# Editing a minibinder against a tautomerase-like protein

The target is a 4-oxalocrotonate tautomerase-like domain-containing protein from Erwiniaceae.

Target sequence: MPHINVSFHQGPETQVDLQALSSALTEVIVEKLGINSQFVSVTIEPVDKNNWAEQVLKKYIHQPNYQVIKPVSYKYK

Starting binder sequence: SEEDELEVLTVDALLEFDKGEPTLYAKDVPPKMMVILEEFKEIIKKAIKFPIDEKEPSYFFIKIIFVSN

In silico complex, binder last:
């Protein structure tokens, strides 16, 4: 039973329609995995903004086995 | 003791928007989940109005948890 948690750190002027976001993410899971939407749960929450971006980014990028996913423009030139 | 084994698969990803350009960072992600994360990237990009601010990127931490049994 999949659970999706999306945590974000953004400035106060950022506006998010959380219900629309939750529904769209659920729809991707249903489409790609064939799981009924009733088995999908989504949480969307803010995260601690104090220096987390730099520390988290360094930990994820420099960790063994961490894969960087680039925008689709990769390799097409 | 005898307990049914809960199979837990966790997919973690960090989505960075810098000057409107997304970069997705993921660890030990199966190919099927990469496709899902790319779709999540596009959905989040469309759902969020980012300030035009060249000083700081915006970050989304995505965790997908699968529990079976």
């Amino acid at each position: 039973m999949p659970h999706i948690n999306v945590s974000f750190h953004q400035g106060p002027e950022t506006q998010v329609d959380l219900q629309a976001l939750s529904s769209a993410l659920t729809e991707v899971i249903v489409e790609k995995l064939g799981i009924n939407s009733q088995f999908v749960s989504v949480t969307i929450e803010p995260v601690d903004k104090n220096n987390w971006a730099e520390q988290v980014l360094k930990k994820y990028i420099h960790q063994p086995n961490y894969q960087v996913i680039k925008p689709v423009s990769y390799k097409y030139k | 003791s005898e307990e049914d084994e809960l199979e837990v698969l966790t997919v973690d990803a960090l989505l960075e928007f810098d000057k409107g350009e997304p970069t997705l960072y993921a660890k030990d992600v199966p190919p099927k989940m990469m496709v899902i994360l790319e779709e999540f990237k596009e959905i989040i990009k469309k759902a969020i109005k980012f300030p035009i601010d060249e000083k700081e990127p915006s970050y989304f931490f995505i965790k997908i948890i699968f529990v079976s049994n």

The structures and binding effects described here are model predictions, and experiments might show something different.

## Variant 1: Pro22 to Leu and Lys27 to Leu

Changing binder Pro22 to Leu in strand 2 and Lys27 to Leu in a loop leaves predicted binding about the same. Position 22 has no lasting contact with the target in either form. Lys27 lies against target Asn65 and Tyr66, whereas the leucine meets a hydrophobic partner, target Ile69. The binder also moves, reaching target Gln15 and Leu21 while its Leu14 leaves target Trp52 and Val56. These gains and losses may cancel, and the starting design is kept.

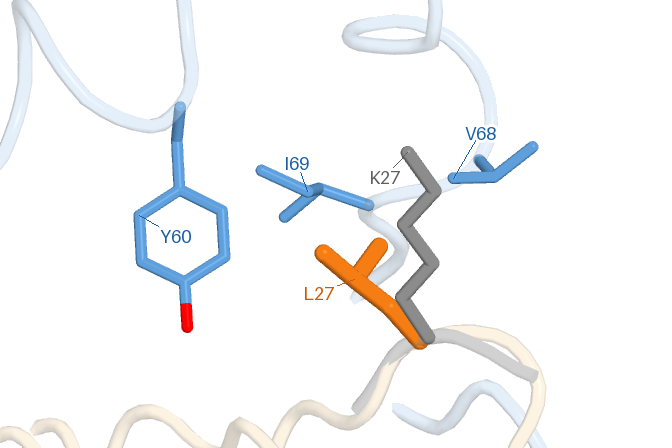
Binder Lys27 to Leu, with the old binder laid onto the new pose, the old side chain in gray, the new one in orange, and target Tyr60, Val68 and Ile69 in blue. Here and below, any dashes link polar atoms that lie close in one sampled model; a bond that most other predictions lack is treated as absent in the text.

## Variant 2: Ala13 to Phe and Tyr25 to Thr

With Ala13 to Phe in strand 1 and Tyr25 to Thr in strand 2, the binder performs much like the starting design in silico. Phe13 finds no regular partner, and the small threonine loses the tyrosine's contacts with target Tyr66 and Val68. The binder resettles against target Gln15 and Leu21, which may compensate. Neither edit is carried forward.

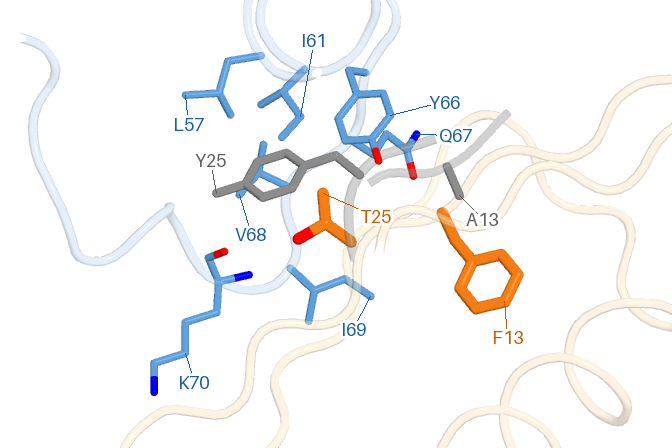
Binder Tyr25 to Thr and Ala13 to Phe, with target residues including Tyr66, Val68 and Lys70.

## Variant 3: Pro22 to Leu and Asp28 to Lys

Pairing binder Pro22 to Leu with the loop edit Asp28 to Lys has little effect on predicted binding. Leu22 again stays out of the interface. Asp28 only grazes target Asn65, while the longer lysine rests against target Gln67 in an altered pose. Trading one polar neighbor for another seems to offer little, and the starting design stays.

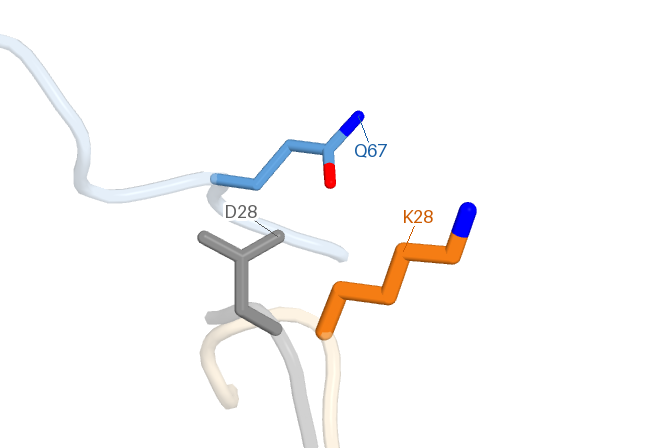
Binder Asp28 to Lys beside target Gln67, with the old binder overlaid on the new pose.

## Variant 4: Glu38 to Lys

Predicted binding is essentially unchanged by Glu38 to Lys in the binder's helix. Neither side chain engages the target consistently, which probably explains why even a charge reversal matters so little. The edit is set aside.

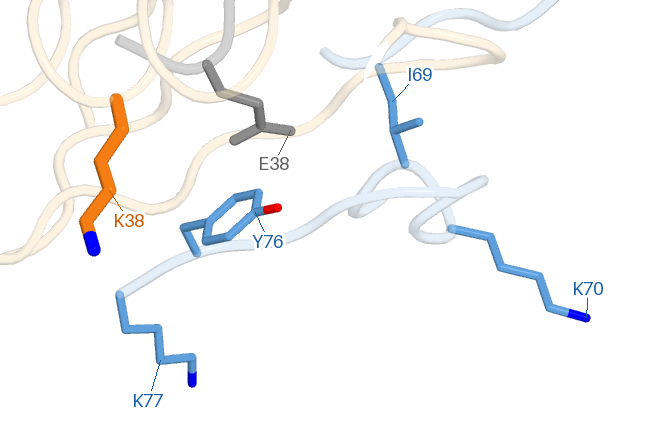
Binder Glu38 to Lys, with target Ile69, Lys70, Tyr76 and Lys77.

## Variant 5: Asp12 to Asn and Lys63 to Arg

Together, binder Asp12 to Asn in strand 1 and Lys63 to Arg in strand 3 are predicted to strengthen binding. Lys63 holds target Asn5 through a hydrogen bond between backbones. Arginine keeps that link and adds hydrogen bonds and close contact with target Asn5 and Tyr60, as suits its broad, donor-rich tip. Position 12 has no persistent partner before or after.

The binder also repositions. Its Ala47 meets target Leu21 and its Lys49 bonds with the backbone of target Gln15, while its Leu14 leaves target Trp52 and Val56. Arginine makes the more visible change, but the two edits cannot be credited separately. Both enter the best design so far.

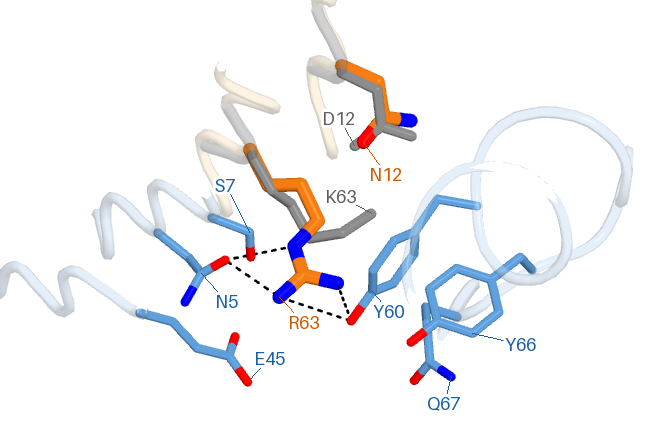
Binder Lys63 to Arg and Asp12 to Asn, with the old binder overlaid on the new pose and target residues including Asn5, Ser7 and Tyr60.

## Variant 6: Val8 to Lys

Val8 to Lys, in binder strand 1, is roughly level with the best design so far by the score. Neither residue makes a sustained contact with the target. Elsewhere, binder Ile65 stops resting against target His3, at no evident cost. Val8 is retained.

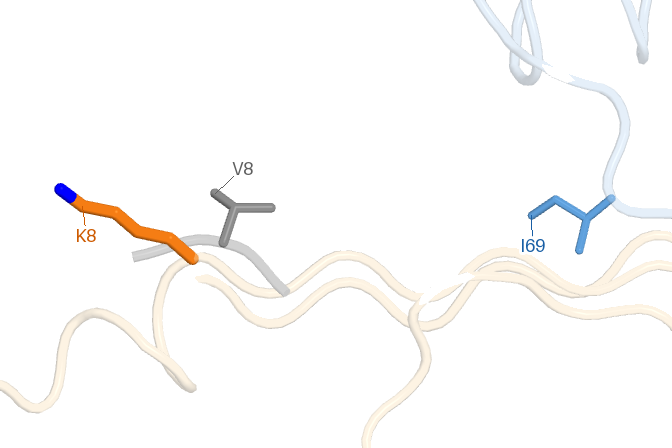
Binder Val8 to Lys, with target Ile69.

## Variant 7: Lys32 to Leu and Ile44 to Tyr

Two helix edits, Lys32 to Leu and Ile44 to Tyr, make a poorer predicted binder. Binder position 32 touches target Leu33 either way. Ile44 only brushes target Leu21, whereas the tyrosine presses against target Val6, Leu21 and Leu25.

The added contacts do not explain the decline. A bulky ring with a polar hydroxyl may fit this hydrophobic patch badly, though the edit at position 32 could also be responsible. Both are dropped.

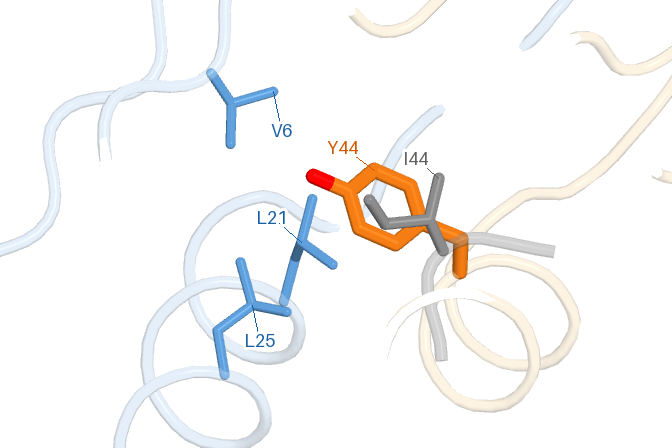
Binder Ile44 to Tyr, with target Val6, Leu21 and Leu25.

## Variant 8: Arg63 to Gln and Phe66 to Tyr

Predicted binding is stronger with Arg63 to Gln and Phe66 to Tyr, both in binder strand 3. Glutamine preserves the backbone bond to target Asn5 and still touches target Tyr60, but gives up arginine's extra hydrogen bonds. Phe66 sits against target Pro2 and Leu33, while the more polar tyrosine only skims target Met1 and Pro2.

Both edited residues thus engage the target less. However, binder Val8 and Val67 now lie against target Met1, so the benefit may come from how this end of the interface settles. The pair is carried forward, with the contribution of each edit unresolved.

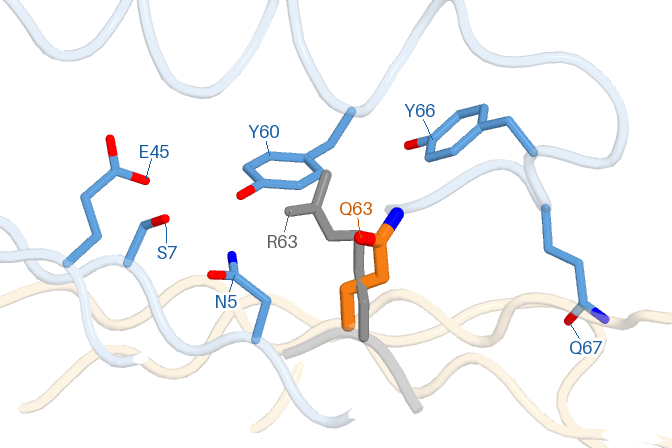
Binder Arg63 to Gln, with target residues including Asn5, Ser7 and Tyr60.

## Variant 9: Pro30 to His and Ser58 to His

A binder carrying Pro30 to His in a loop and Ser58 to His in strand 3 underperforms in silico. Position 30 stays off the target, and His58 has only glancing contact with target His9 and Thr14, much as serine has with Thr14.

Despite some new contacts elsewhere, binder Val8 and Val67 no longer nestle against target Met1, and binder Lys49 loses its backbone bond to target Gln15. Removing a rigid proline or enlarging a small strand residue could each disturb the fit. Neither edit is kept.

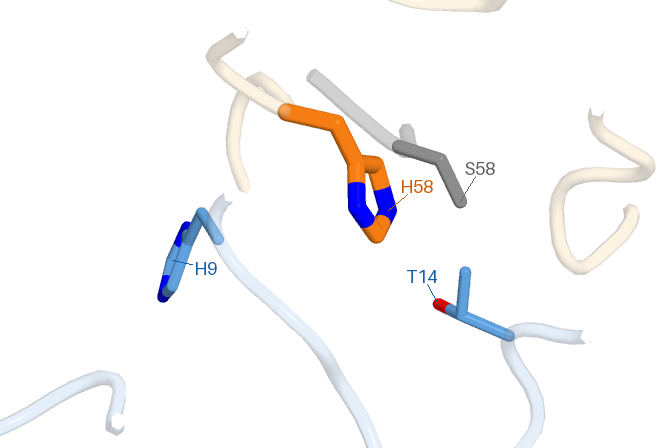
Binder Ser58 to His, with target His9 and Thr14.

## Variant 10: Phe60 to Val

On its own, Phe60 to Val in binder strand 3 is predicted to strengthen binding. Phenylalanine contacts target Val6 and Phe8, and valine keeps only Phe8. Nearby, binder Ile48 now reaches target Phe8 and Leu21, and binder Phe50 meets target His9, although a salt bridge from binder Glu56 to target Lys49 is lost.

Valine's branched shape suits a strand, and its smaller size plausibly lets the neighboring loop close onto the target. Val60 joins Asn12, Gln63 and Tyr66 in the best design so far.

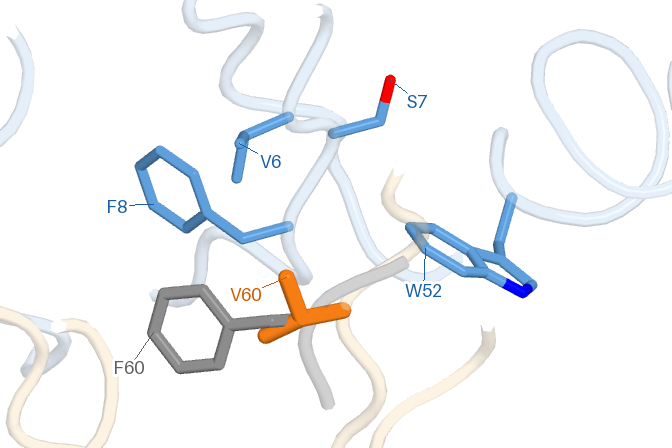
Binder Phe60 to Val, with target Val6, Ser7, Phe8 and Trp52.

## Variant 11: Leu24 to Met and Ile48 to Leu

Binder Leu24 to Met in strand 2 and Ile48 to Leu in a loop make no clear difference to predicted binding. Position 24 remains outside the interface. Leu48 keeps isoleucine's contacts with target Phe8 and Val16 but misses Leu21. The backbone bond to target Gln15 also goes, while binder Ile44 gains target Val6. The patch around binder position 48 appears to accept either hydrophobic shape, and neither edit is adopted.

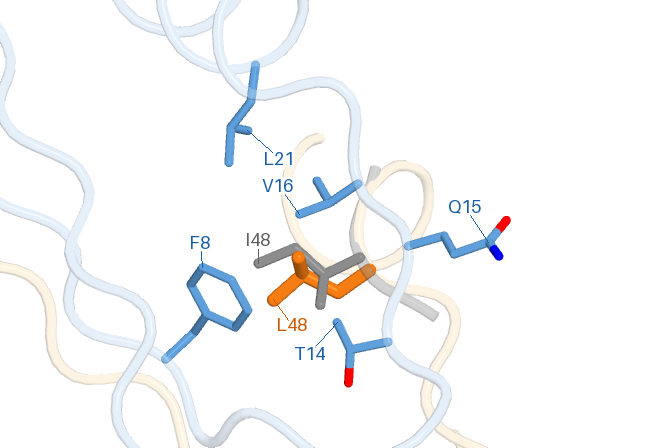
Binder Ile48 to Leu, with target residues including Phe8, Val16 and Leu21.

## Variant 12: Leu24 to Phe and Phe61 to His

By the score, combining binder Leu24 to Phe with Phe61 to His in strand 3 is about neutral. Phe24 finds no partner on the target. His61 maintains the backbone bond to target Ser7 and the contacts with target Trp52, Val56 and Tyr60, and adds Ile61. A flat ring seems to serve here even when it is more polar. The best design so far is unchanged.

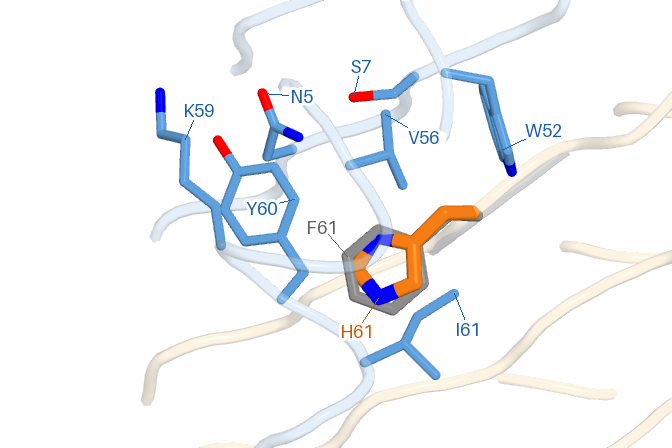
Binder Phe61 to His, with target residues including Ser7, Trp52, Val56 and Tyr60.

## Variant 13: Met34 to Trp and Ala47 to Asn

Met34 to Trp and Ala47 to Asn, both in the helix, give a comparable predicted binder. Neither residue at position 34 settles on the target. Ala47 touches target Leu21, and asparagine adds contact with target Ala20 and a backbone bond to target Asp17. Meanwhile, binder Glu54 loses its salt bridge to target Lys49, possibly offsetting the gain. These edits are left behind.

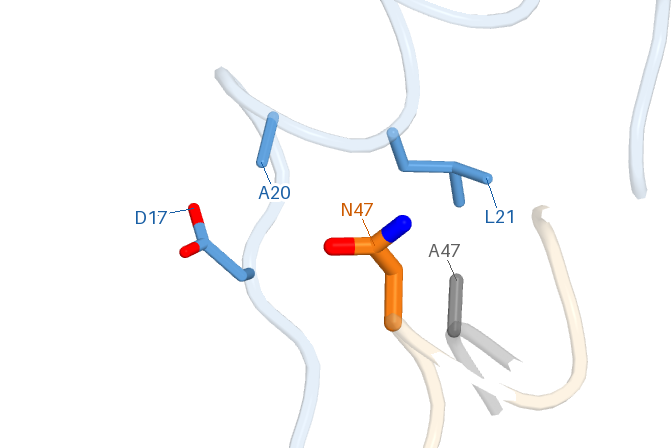
Binder Ala47 to Asn, with target Asp17, Ala20 and Leu21.

## Variant 14: Leu24 to Glu and Ile36 to Gly

With Leu24 to Glu in binder strand 2 and Ile36 to Gly in the helix, predicted binding is far weaker. Ile36 fits among target Val28, Ile29, Lys32 and Leu33, and glycine, having no side chain, loses them all. The binder moves, separating its Glu39 from target Val28 and its Phe40 from target Ile4.

Lost hydrophobic packing and glycine's tendency to loosen helices are likely causes. Glu24 has no regular target partner, but its charge could also unsettle the binder's fold. Both edits are rejected.

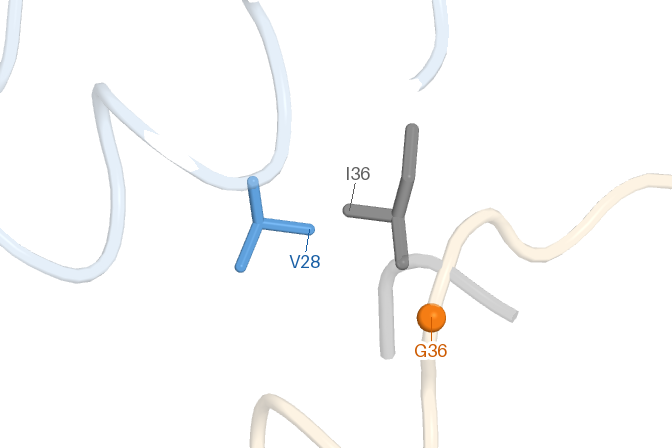
Binder Ile36 to Gly beside target Val28, with the old binder overlaid on the new pose.

## Variant 15: Glu38 to Val and Glu54 to Asp

Editing binder Glu38 to Val in the helix and Glu54 to Asp in a loop hardly alters predicted binding. Position 38 again has no direct role. Glu54 forms a salt bridge with target Lys49 that the shorter aspartate does not maintain, suggesting that this charge pair contributes little. Both glutamates stay.

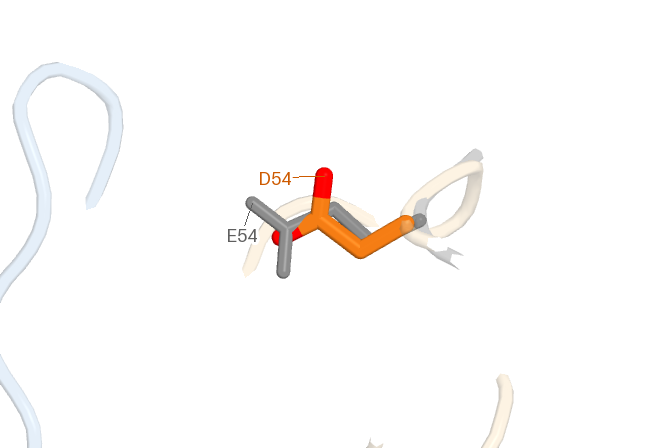
Binder Glu54 to Asp, with the old binder overlaid on the new pose and no target residue near enough to draw.

## Variant 16: Ala13 to Gly and Phe61 to Pro

Binder Ala13 to Gly in strand 1 and Phe61 to Pro in strand 3 are predicted to weaken binding greatly. The backbone of Gly13 gains a hydrogen bond to target Tyr66. Pro61 retains a backbone bond to target Ser7 and touches target Val56 and Tyr66, but loses the ring's contacts with target Trp52 and Tyr60. Binder Tyr59 also loses its backbone pairing with target His9.

Proline lacks a backbone NH and fits strands poorly, so it may distort this stretch, while glycine may destabilize strand 1. Neither edit goes forward.

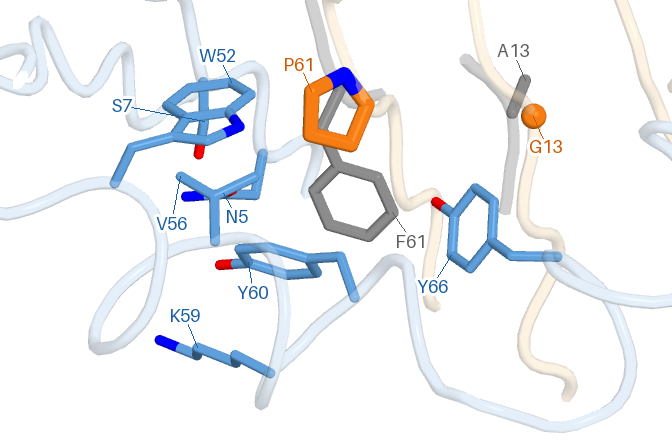
Binder Phe61 to Pro and Ala13 to Gly, with target residues including Ser7, Trp52, Tyr60 and Tyr66.

## Variant 17: Phe40 to Trp and Ile64 to Asn

The binder with Phe40 to Trp in the helix and Ile64 to Asn in strand 3 is far inferior by the score. Tryptophan keeps phenylalanine's contacts with target Ile4, Leu25, Val28 and Ile29, and adds a hydrogen bond to the Leu25 backbone. Ile64 lightly touches target His3, and asparagine also skims target Pro2, Ile4 and Ile29. Binder Ile43 parts from target Leu25.

These modest changes do not readily explain so large a drop. Tryptophan may crowd the site, or asparagine may bury a polar group among hydrophobic neighbors. Both edits are discarded.

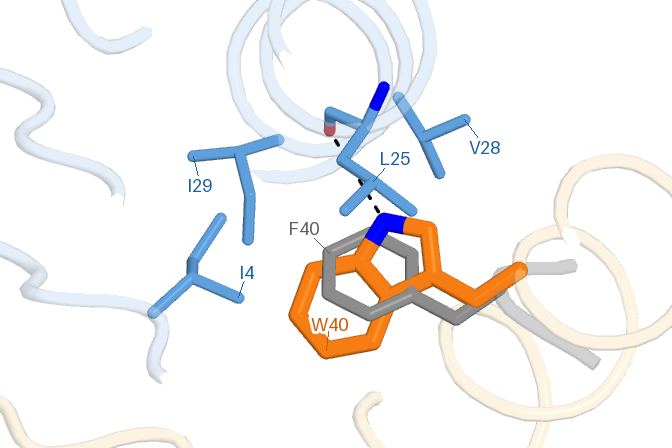
Binder Phe40 to Trp, with target Ile4, Leu25, Val28 and Ile29.

## Variant 18: Ile43 to Arg and Pro51 to Ala

Ile43 to Arg in the binder's helix, together with Pro51 to Ala in a loop, leaves predicted binding similar. Ile43 rests on target Ala24 and Leu25. Arginine lies against target Ala24 and Val28 and forms a salt bridge with target Glu27, so its long stem may supply packing while its charge finds a partner. Binder position 51 touches target Glu13 in both forms. The edits are not retained.

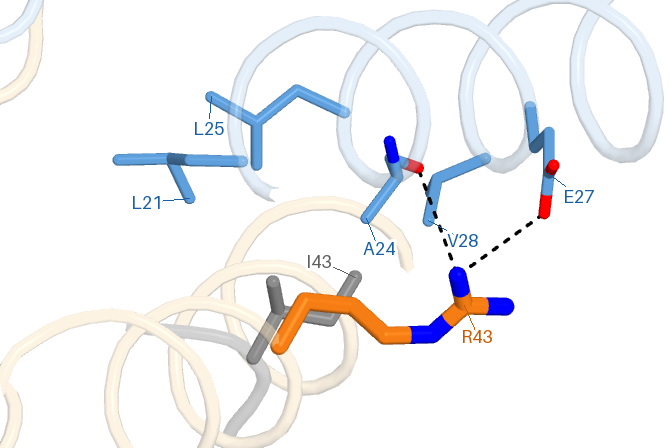
Binder Ile43 to Arg, with target residues including Ala24, Leu25, Glu27 and Val28.

## Variant 19: Tyr25 to Ile and Ile44 to Val

Binder Tyr25 to Ile in strand 2 and Ile44 to Val in the helix roughly match the best design so far in silico. Ile25 loses the tyrosine's contact with target Lys70, and Val44, like isoleucine, only brushes target Leu21. Neither contact appears to carry much weight, and the edits are not adopted.

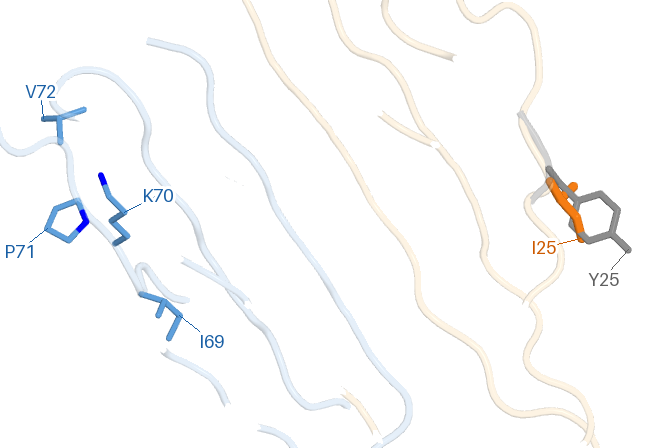
Binder Tyr25 to Ile, with target Ile69, Lys70, Pro71 and Val72.

## The best design overall

Variant 10 is the best design overall and a far better predicted binder than the start. Its net edits are Asp12 to Asn, Phe60 to Val, Lys63 to Gln and Phe66 to Tyr.

Final binder sequence: SEEDELEVLTVNALLEFDKGEPTLYAKDVPPKMMVILEEFKEIIKKAIKFPIDEKEPSYVFIQIIYVSN

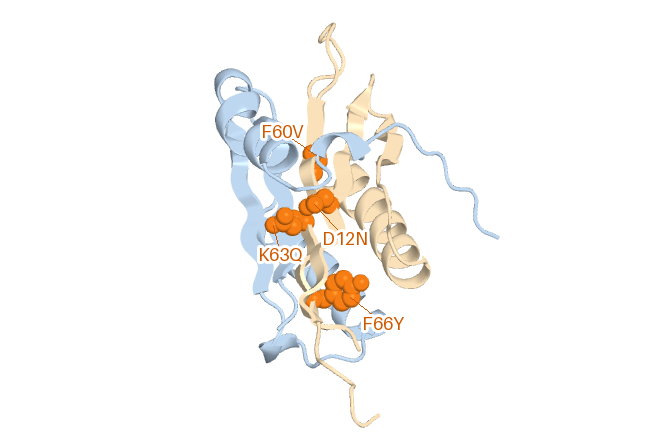
The whole final complex, with the target in pale blue, the binder in pale orange and the side chains that differ from the start as orange spheres.

## What this target wants from a binder

The predictions favor a binder strand paired with the target's own strand. In the confidently modelled final interface, binder Tyr59, Phe61, Gln63 and Ile65 form backbone hydrogen bonds with target His9, Ser7, Asn5 and His3, respectively. A ring at binder position 61, either Phe or His, covers target Trp52, Val56 and Tyr60. At binder position 60, compact valine is preferred to phenylalanine, apparently leaving room for hydrophobic Ile48 to reach target Phe8 and Leu21. Binder Gln63 and Tyr66 are favored as a pair, and Asn12 is likewise supported only alongside another edit.

The other main contact is the binder's helix, where the predictions favor hydrophobic Ile36 and Phe40 against the target helix running from Leu25 to Leu33. Binder position 43 accepts isoleucine or an arginine that reaches target Glu27, while binder positions 25, 38 and 54 appear tolerant.

The changes to avoid are inferred from paired edits. The largest predicted losses accompany glycine at binder position 36, proline at 61, and tryptophan at 40 combined with asparagine at 64, with a smaller loss accompanying tyrosine at 44. Added contacts alone are a poor guide: the predictions favor an undistorted pairing strand and hydrophobic side chains sized to the space the target offers.